The target was pyridoxamine 5'-phosphate oxidase, represented by this sequence: MCPAHGPGPDLAALVGRRLTGVVASWYSHEGERAADPVVVWLRDDRGGCTFVATGSDWCLIVADDRPHADVDLGEWGRLDVRDAPHDTPFAPHLGHPVLAAREEHTPLTGRTALELDFPTGTVRCESWDGDLRLTGTGTPR

The starting design was a minibinder of 63 residues: SPRLATLTFMLEVDKDSKHPQEIFKEIGKFFEENPEYLNDPEKARELKKEFKEYAKKYDKENQ

Modelled complex:
């Protein structure tokens, strides 16, 4: 469990839901956008929306939450929130059900990874030194 | 990355702030002066509480 943010939704409740949309939040500073999203939201066919991001304590936050508006961070840049059906490793899995879900935890951090299996492959969401890392398919662990 | 880690603090504190730009400036200044704390997840939980308290105090004093 994530000490600062709680356990999030029951993973068993995600199984069987069809991925219908992906929204991502993208950080930019001085005109340069980061290669990976800061947050993703996974919309499903039951009206659910699953927020996935890293926390300030490096845990992986998984929660029921909706996309926020764009954020102006002043001198620190901005976050732009956009539909991202083709811009993340979730793209090939649109329209497909979650077949299984797994988490990884450490005692110090809590949740560090979430893996979602689809008929079309697997996506791993992890906190990599506090940054959200999304990787798709077939990479051995 | 140091910028993304600082951003995460700003977003977690921003949820409770009515003056987010001032809070972002203070958080950014803190981690520019104390970058070692970006690599300490246990301290991050304490700092988050401190920044949230700072944001509440700031909102109260600047209503």
């Amino acid at each position: 469990m994530c000490p600062a943010h709680g356990p999030g939704p029951d993973l068993a409740a995600l199984v069987g839901r069809r991925l219908t949309g992906v929204v991502a939040s993208w950080y930019s500073h001085e005109g340069e956008r980061a290669a990976d999203p800061v947050v993703v939201w996974l919309r499903d066919d039951r009206g659910g929306c699953t927020f996935v991001a890293t926390g300030s304590d490096w845990c992986l936050i998984v929660a029921d939450d909706r996309p926020h508006a764009d954020v102006d961070l002043g001198e620190w840049g901005r976050l732009d929130v956009r539909d991202a059906p083709h811009d993340t490793p979730f793209a090939p899995h649109l329209g497909h059900p979650v077949l299984a879900a797994r988490e990884e935890h450490t005692p110090l951090t809590g949740r560090t990874a979430l893996e979602l299996d689809f008929p079309t492959g697997t996506v791993r969401c992890e906190s990599w030194d506090g940054d959200l890392r999304l990787t798709g398919t077939g990479t051995p662990r | 990355s140091p910028r993304l880690a600082t951003l995460t603090f700003m977003l977690e504190v921003d949820k409770d702030s009515k003056h987010p730009q001032e809070i972002f400036k203070e958080i950014g200044k803190f981690f520019e002066e104390n970058p070692e704390y970006l690599n300490d997840p246990e301290k991050a939980r304490e700092l988050k509480k401190e920044f949230k308290e700072y944001a509440k105090k700031y909102d109260k004093e600047n209503q």

The site had a largely hydrophobic patch, formed by target Tyr27, Val38, Leu73, Trp76 and Leu79, and a more polar stretch from target Gly55 to Trp58. The binder's first helix spanned both, its N-terminus met target Asp131, and its fourth helix lay against target Asp57. Below, residues not marked as the target's belong to the binder. Every structure and binding outcome described here was computed rather than measured.

The first step, Ala5→Thr in the first helix, was predicted to benefit binding. Alanine had made no steady contact, whereas threonine grazed target Ser56, Trp58 and Asp129. A small hydroxyl-bearing side chain plausibly suited these mostly polar neighbours, although the contacts were faint. This variant became the working design.

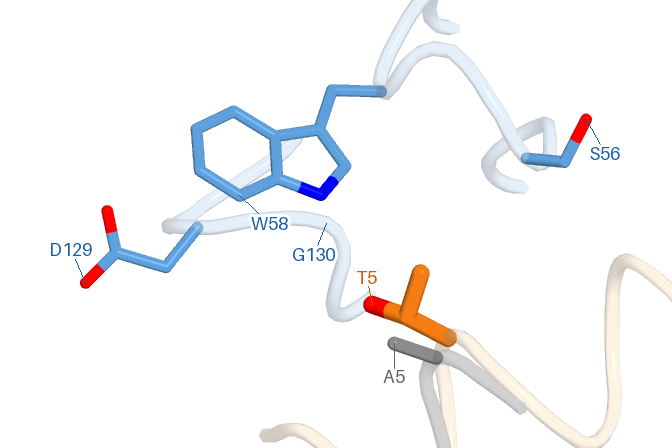
Ala5→Thr is shown with the old side chain in gray, the new one in orange, and target Ser56, Trp58, Asp129 and Gly130 in blue. Dashes in these pictures mark polar contacts in a single prediction; the text follows the consensus of the predictions, so the two can differ.

Glu12→Thr, Gln21→His and Asn39→Leu together gave a far worse prediction than the working design. Glu12 had hydrogen-bonded to the side chain and backbone of target Ser56, Gln21 had bonded to the backbone of target Asp72, and Asn39 had brushed target Trp58. The variant could not be placed reliably on the target, and this step alone could not apportion the blame. All three substitutions were dropped.

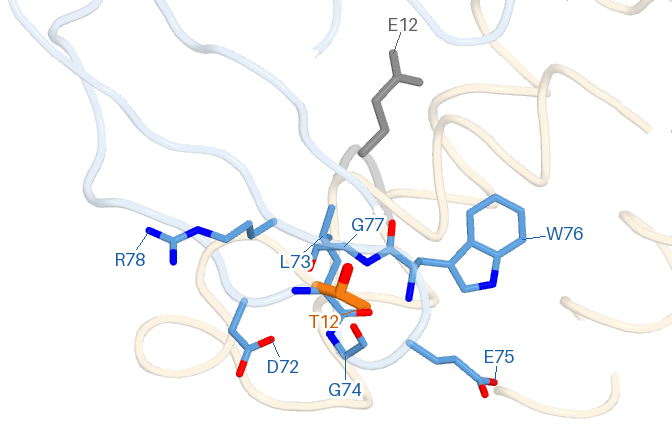
The variant carrying Glu12→Thr is laid onto the earlier pose, with target Asp72 through Arg78 drawn.

With Glu12→Leu alone in the sequence, the expected affinity was far lower, and again no dependable pose emerged. Leucine has no polar side-chain atoms with which to replace the carboxylate's hydrogen bonds to target Ser56. Those bonds probably anchored this end of the first helix, and Glu12 was retained.

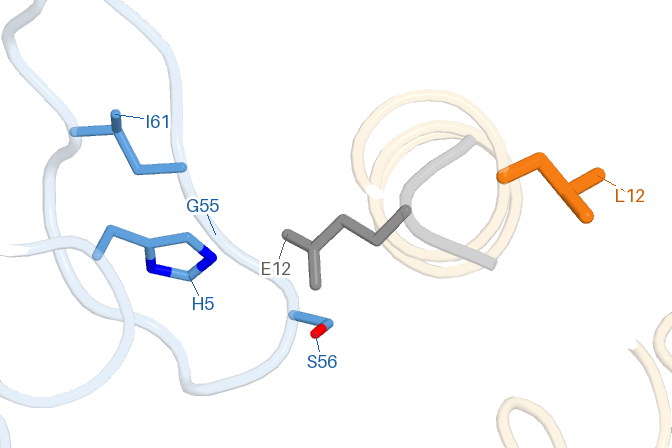
Glu12→Leu is shown with target His5, Gly55, Ser56 and Ile61.

The combination of Arg3→Thr, Leu4→Tyr and Leu7→Val was expected to come out about level with the working design. Thr3 still touched target Tyr27 but gave up arginine's hydrogen bonds and its packing against target His29 and Trp76. Tyr4 added contacts with target Ala34 and Val38 and a hydrogen bond to the backbone of target Asp36. Val7 kept leucine's partners except target Val38. Gains and losses may have cancelled, and the set was not adopted.

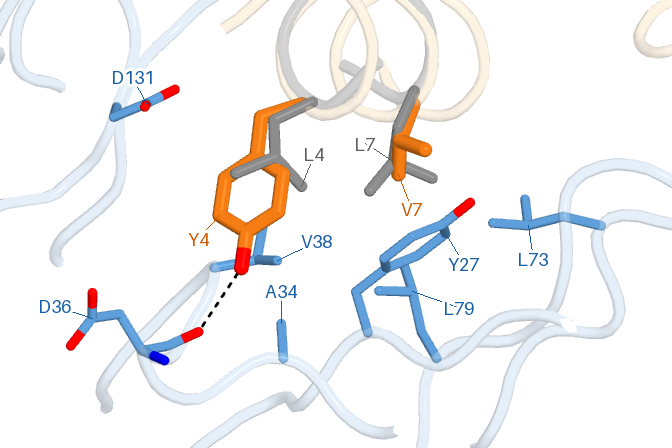
Leu4→Tyr and Leu7→Val are shown with target Tyr27, Ala34, Asp36, Val38, Leu73 and Leu79.

Leu7→Pro was predicted to be severely detrimental to binding. Leucine had rested among target Tyr27, Val38, Leu73 and Leu79, whereas the proline variant had no well-defined placement. Proline lacks the amide hydrogen needed within a helix, so it may have distorted the backbone as well as the hydrophobic packing. It was discarded.

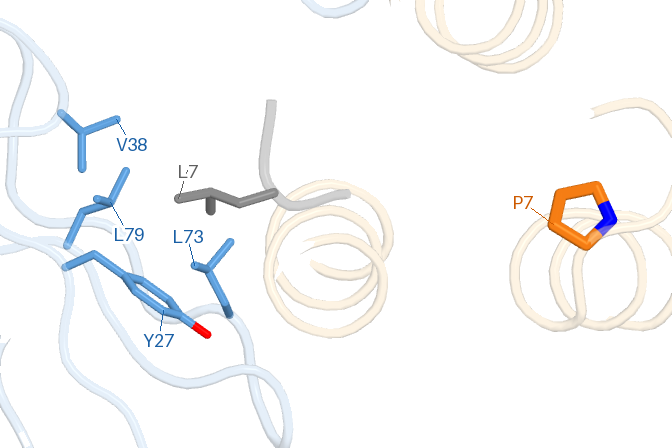
Leu7→Pro is laid onto the earlier pose among target Tyr27, Val38, Leu73 and Leu79.

Carrying Ala44→Met in the fourth helix, the modelled complex appeared far more stable. Alanine had touched target Asp57, while the longer, flexible methionine lay against target Ser56. Thr5 now also met that serine and hydrogen-bonded to target Trp58, and Leu4 reached target Val38. A closer fit around the serine apparently outweighed the losses, which included the contact between Leu11 and target Leu79. Met44 joined Thr5 in the working design.

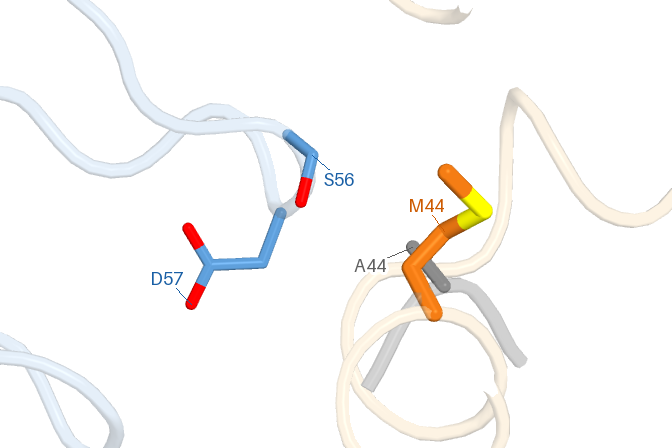
Ala44→Met is shown beside target Ser56 and Asp57.

For predicted binding, Thr5→Tyr was highly detrimental. Tyrosine hydrogen-bonded to target Asp131 and the backbone of target Asp129, abandoning threonine's contacts with target Ser56 and Trp58. Meanwhile, Ser1 lost its backbone hydrogen bonds to the same aspartates. The large ring seemed to win its new partners at the expense of the N-terminus, and Thr5 stayed.

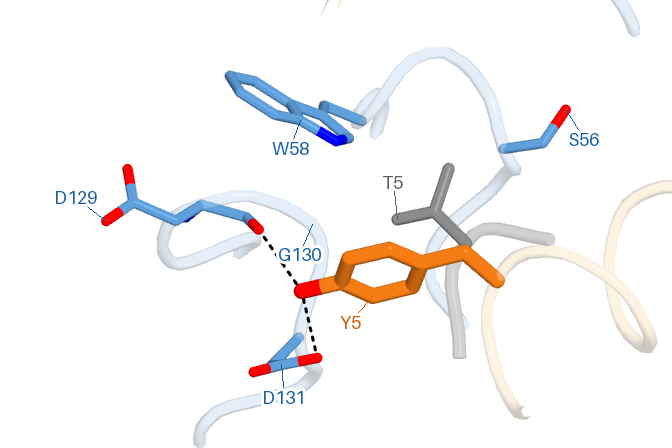
Thr5→Tyr is shown with target Ser56, Trp58, Asp129, Gly130 and Asp131.

The step combining Leu7→Gly, Met10→Gly and Glu12→Ser was computed to be far worse than the working design. Leu7 had covered target Tyr27 and Leu73, Met10 had met target Trp76, and Glu12 had bonded to target Ser56. No reliable pose remained. Glycine removes packing surface and loosens helices, and serine lacks glutamate's reach, so any of these substitutions could have contributed. None was kept.

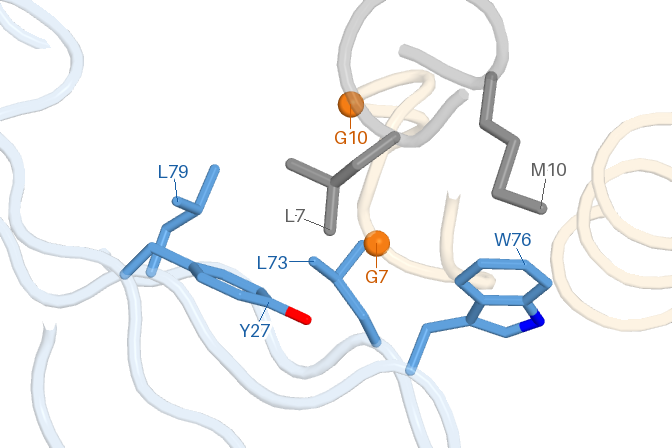
Leu7→Gly and Met10→Gly are laid onto the earlier pose beside target Tyr27, Leu73, Trp76 and Leu79.

Once Thr5→Phe, Leu7→Ile and Met10→Phe were introduced, the predicted affinity was lower. Phe5 still touched target Ser56 but had no hydroxyl to bond with target Trp58. Ile7 exchanged target Leu73 for target Val38 and Leu79, and Phe10 met target Val71 instead of target Trp76. Ser1 also lost its bond to target Asp129. The individual effects could not be separated, and the variant was set aside.

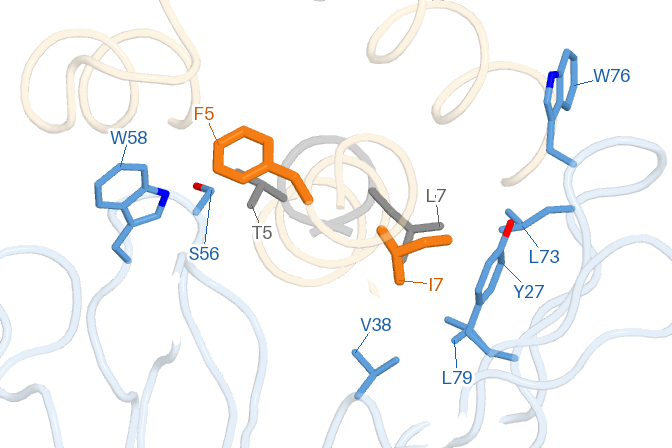
Leu7→Ile and Thr5→Phe are shown with target Tyr27, Val38, Ser56, Trp58, Leu73 and Leu79.

Met44→Gln was expected to fall far behind the working design. Glutamine preserved the contact with target Ser56 and added target Asp57, although Glu12 no longer packed against the serine. These modest shifts hardly explained so large a drop. Since the two side chains are similar in length, the cost may have come from partly burying a polar amide in place of a thioether. Met44 remained.

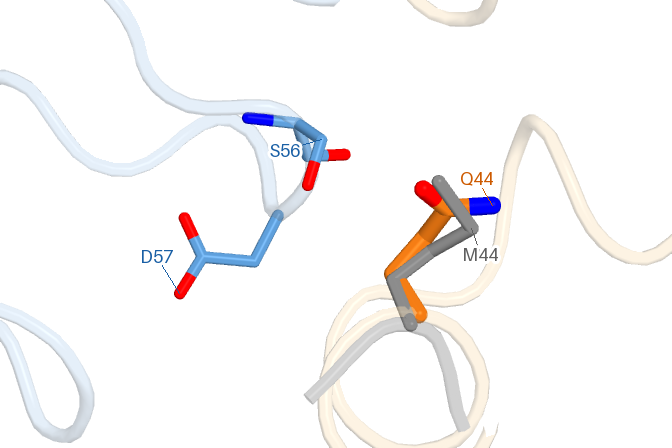
Met44→Gln is shown beside target Ser56 and Asp57.

Ser1→Ile, at the N-terminus, was predicted to weaken binding. The backbone of serine had hydrogen-bonded to target Asp129 and Asp131. Isoleucine instead settled against target Tyr27, with which Arg3 and Leu4 both lost their packing. The hydrophobic side chain probably drew the terminus away from its polar partners, and it was not carried forward.

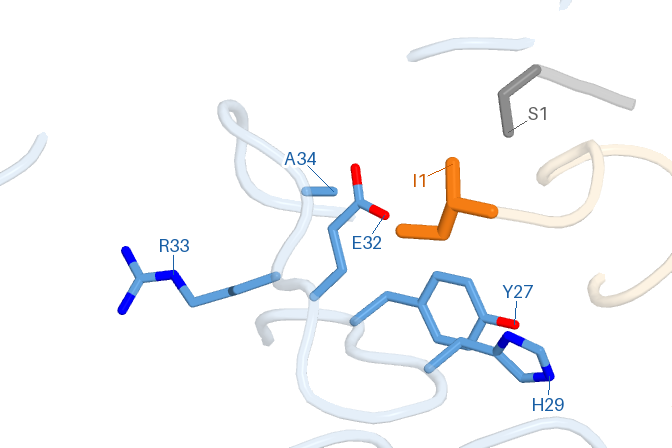
Ser1→Ile is shown near target Tyr27, His29 and Glu32 through Ala34, with the old binder laid onto the new pose.

With Arg3→Phe, Leu7→Met and Lys48→Phe, the computed complex looked far less stable. Phe3 retained target Trp76 but lost target Tyr27 and His29, including arginine's hydrogen bond to the histidine. Met7 added target Val38, and Phe48 pressed against target Ser56, which lysine had only skimmed. The added packing seemingly failed to offset the losses, among them the bond from Ser1 to target Asp129. The working design was unchanged.

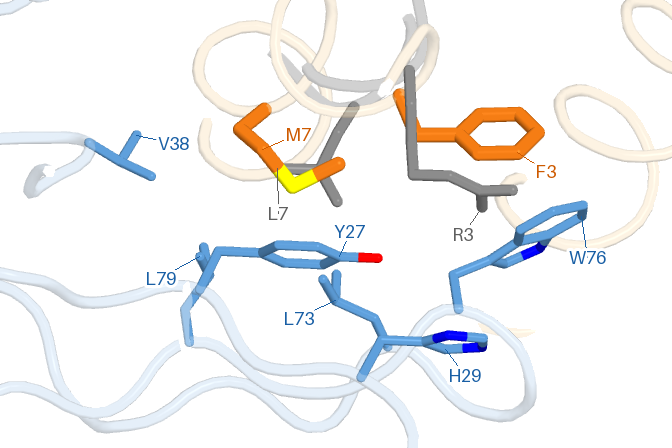
Leu7→Met and Arg3→Phe are shown with target Tyr27, His29, Val38, Leu73, Trp76 and Leu79.

Leu7→Val, Leu11→Val and Lys48→Leu were jointly beneficial for predicted binding. Val7 held on to target Tyr27 and Leu73 and gained target Leu79. Val11, like the leucine before it, made only glancing contact, and Leu48 had no steady partner in place of lysine's faint ones. Elsewhere, Met10 gained target Leu73 and Glu32 gained target Trp76. Shorter side chains may have let the first helix seat more closely, but no single substitution could be credited. All three entered the working design.

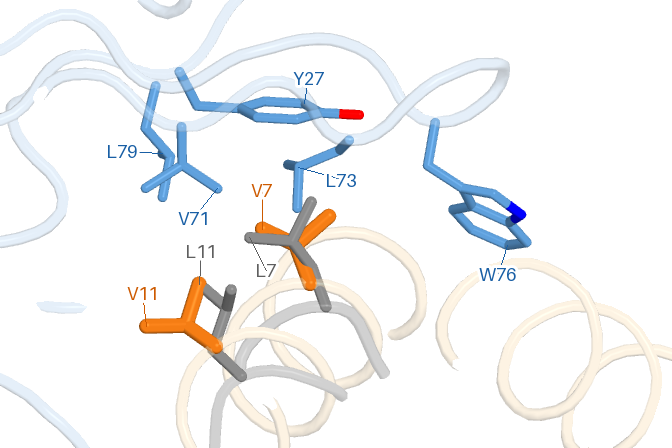
Leu7→Val and Leu11→Val are shown with target Tyr27, Val71, Leu73, Trp76 and Leu79.

Compared with this working design, Ser1→Asn gave a far worse prediction. Asparagine kept the backbone hydrogen bond to target Asp131 but lost the one to target Asp129, and the backbone of Leu38 lost its bond to target Trp58. Because polar and nonpolar replacements had both fared poorly, serine's small size probably mattered. Ser1 was retained.

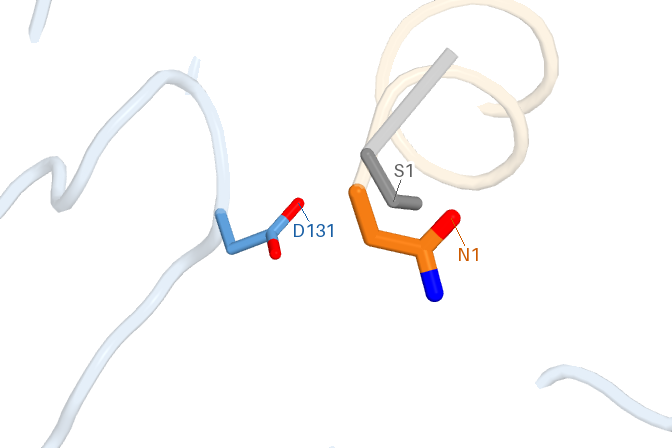
Ser1→Asn is shown beside target Asp131.

After Phe24→Ile in the second helix, the expected affinity was essentially unchanged. Phenylalanine had lain against target Val71 and Leu73, while isoleucine met target Leu73 and Trp76. His19 picked up the valine contact, though Val7 and Met10 lost some packing and Gln21 lost its bond to target Asp72. Either hydrophobic side chain appeared adequate, and Phe24 stayed.

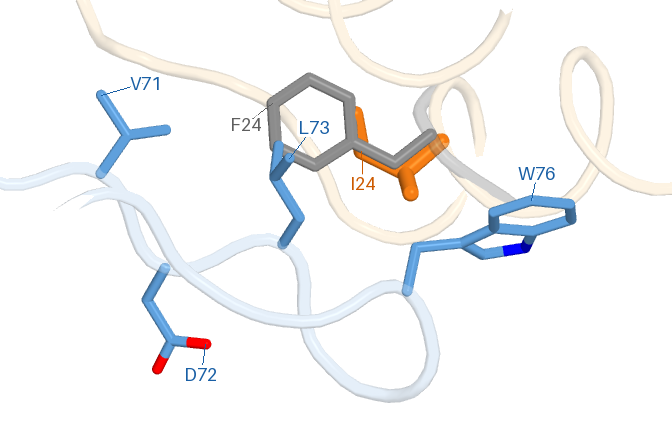
Phe24→Ile is shown with target Val71, Asp72, Leu73 and Trp76.

Thr6→Leu, in the first helix, was predicted to trail the working design by a wide margin. Both side chains touched target Trp76, so the direct contact offered no explanation. Phe31 replaced Glu32 against that tryptophan and Arg45 gained contacts, while Arg3 lost target His29 and Gln21 lost target Asp72. The bulkier leucine may have shifted the binder's seating, and it was rejected.

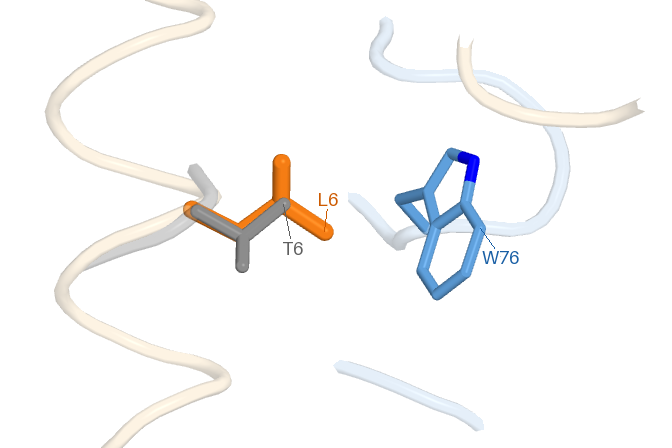
Thr6→Leu is shown beside target Trp76.

Taken together, Thr6→Tyr, Val7→Trp and Pro41→Lys were expected to impair binding greatly. Tyr6 stayed on target Trp76, Trp7 added target Val38, and Lys41 traded target Asp57 for target Trp58, Leu108 and Thr109. However, Arg3 and Glu32 both parted from target Trp76. Two large rings may have crowded the hydrophobic patch, although removing the proline could also have mattered. None was adopted.

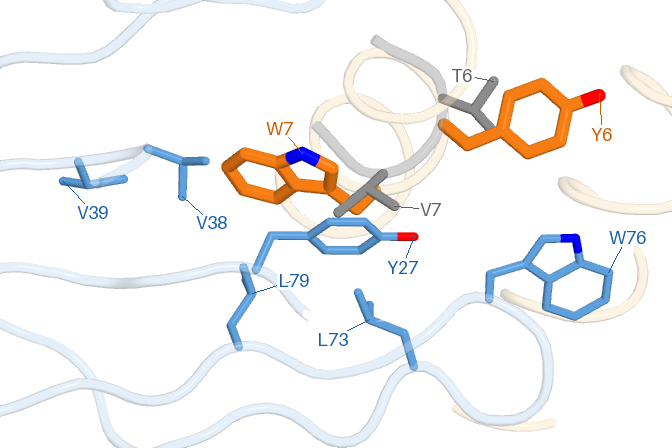
Val7→Trp and Thr6→Tyr are shown with target Tyr27, Val38, Leu73, Trp76 and Leu79.

Carrying Asp14→Ile in the first helix, the modelled complex appeared about as stable as that of the working design. Neither side chain made steady contact with the target, which probably explained the tolerance. The bond from Leu38 to target Trp58 disappeared without evident cost. Asp14 was kept.

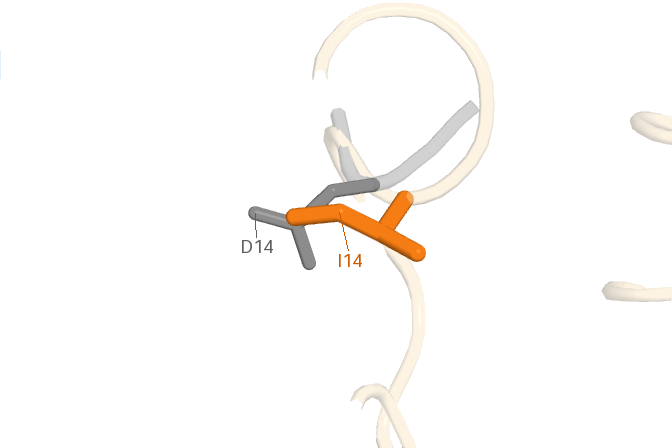
Asp14→Ile is shown with no target residue near enough to be drawn.

The best design overall therefore carried Ala5→Thr, Leu7→Val, Leu11→Val, Ala44→Met and Lys48→Leu. Its interface was modelled with confidence, and it was predicted to bind far better than the starting design. Its sequence was: SPRLTTVTFMVEVDKDSKHPQEIFKEIGKFFEENPEYLNDPEKMRELLKEFKEYAKKYDKENQ

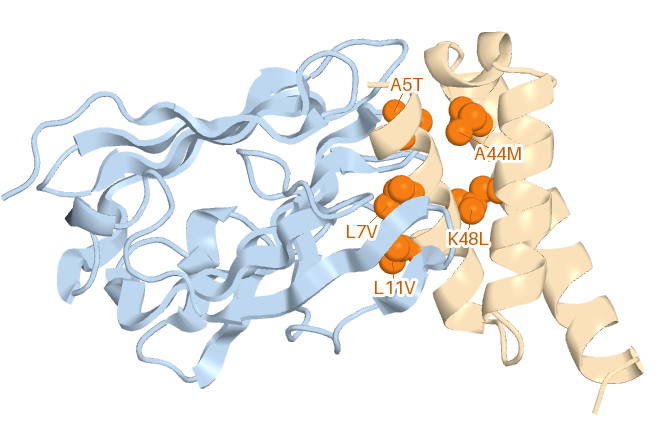
The whole final complex is shown with the target in pale blue, the binder in pale orange, and side chains that differ from the start as orange spheres.

Along the target's polar stretch, the predictions favored a binder that enclosed target Ser56, with glutamate at position 12 for hydrogen bonds, nonpolar methionine at 44 for packing, and compact threonine at 5, which also bonded to target Trp58. A small serine at position 1 was preferred for the backbone bonds to target Asp129 and Asp131. Arg45 formed a salt bridge with target Asp57, but it was never varied.

On the hydrophobic patch, the predictions favored moderate size: valine or leucine at position 7, with Thr6 and Met10 against target Trp76. Position 24 accepted phenylalanine or isoleucine, and position 14 tolerated the loss of its charge. The predictions argued against proline, and possibly glycine, within the first helix, against bulkier residues at positions 1, 5 and 6, against a polar amide at 44, and against removing the carboxylate at 12.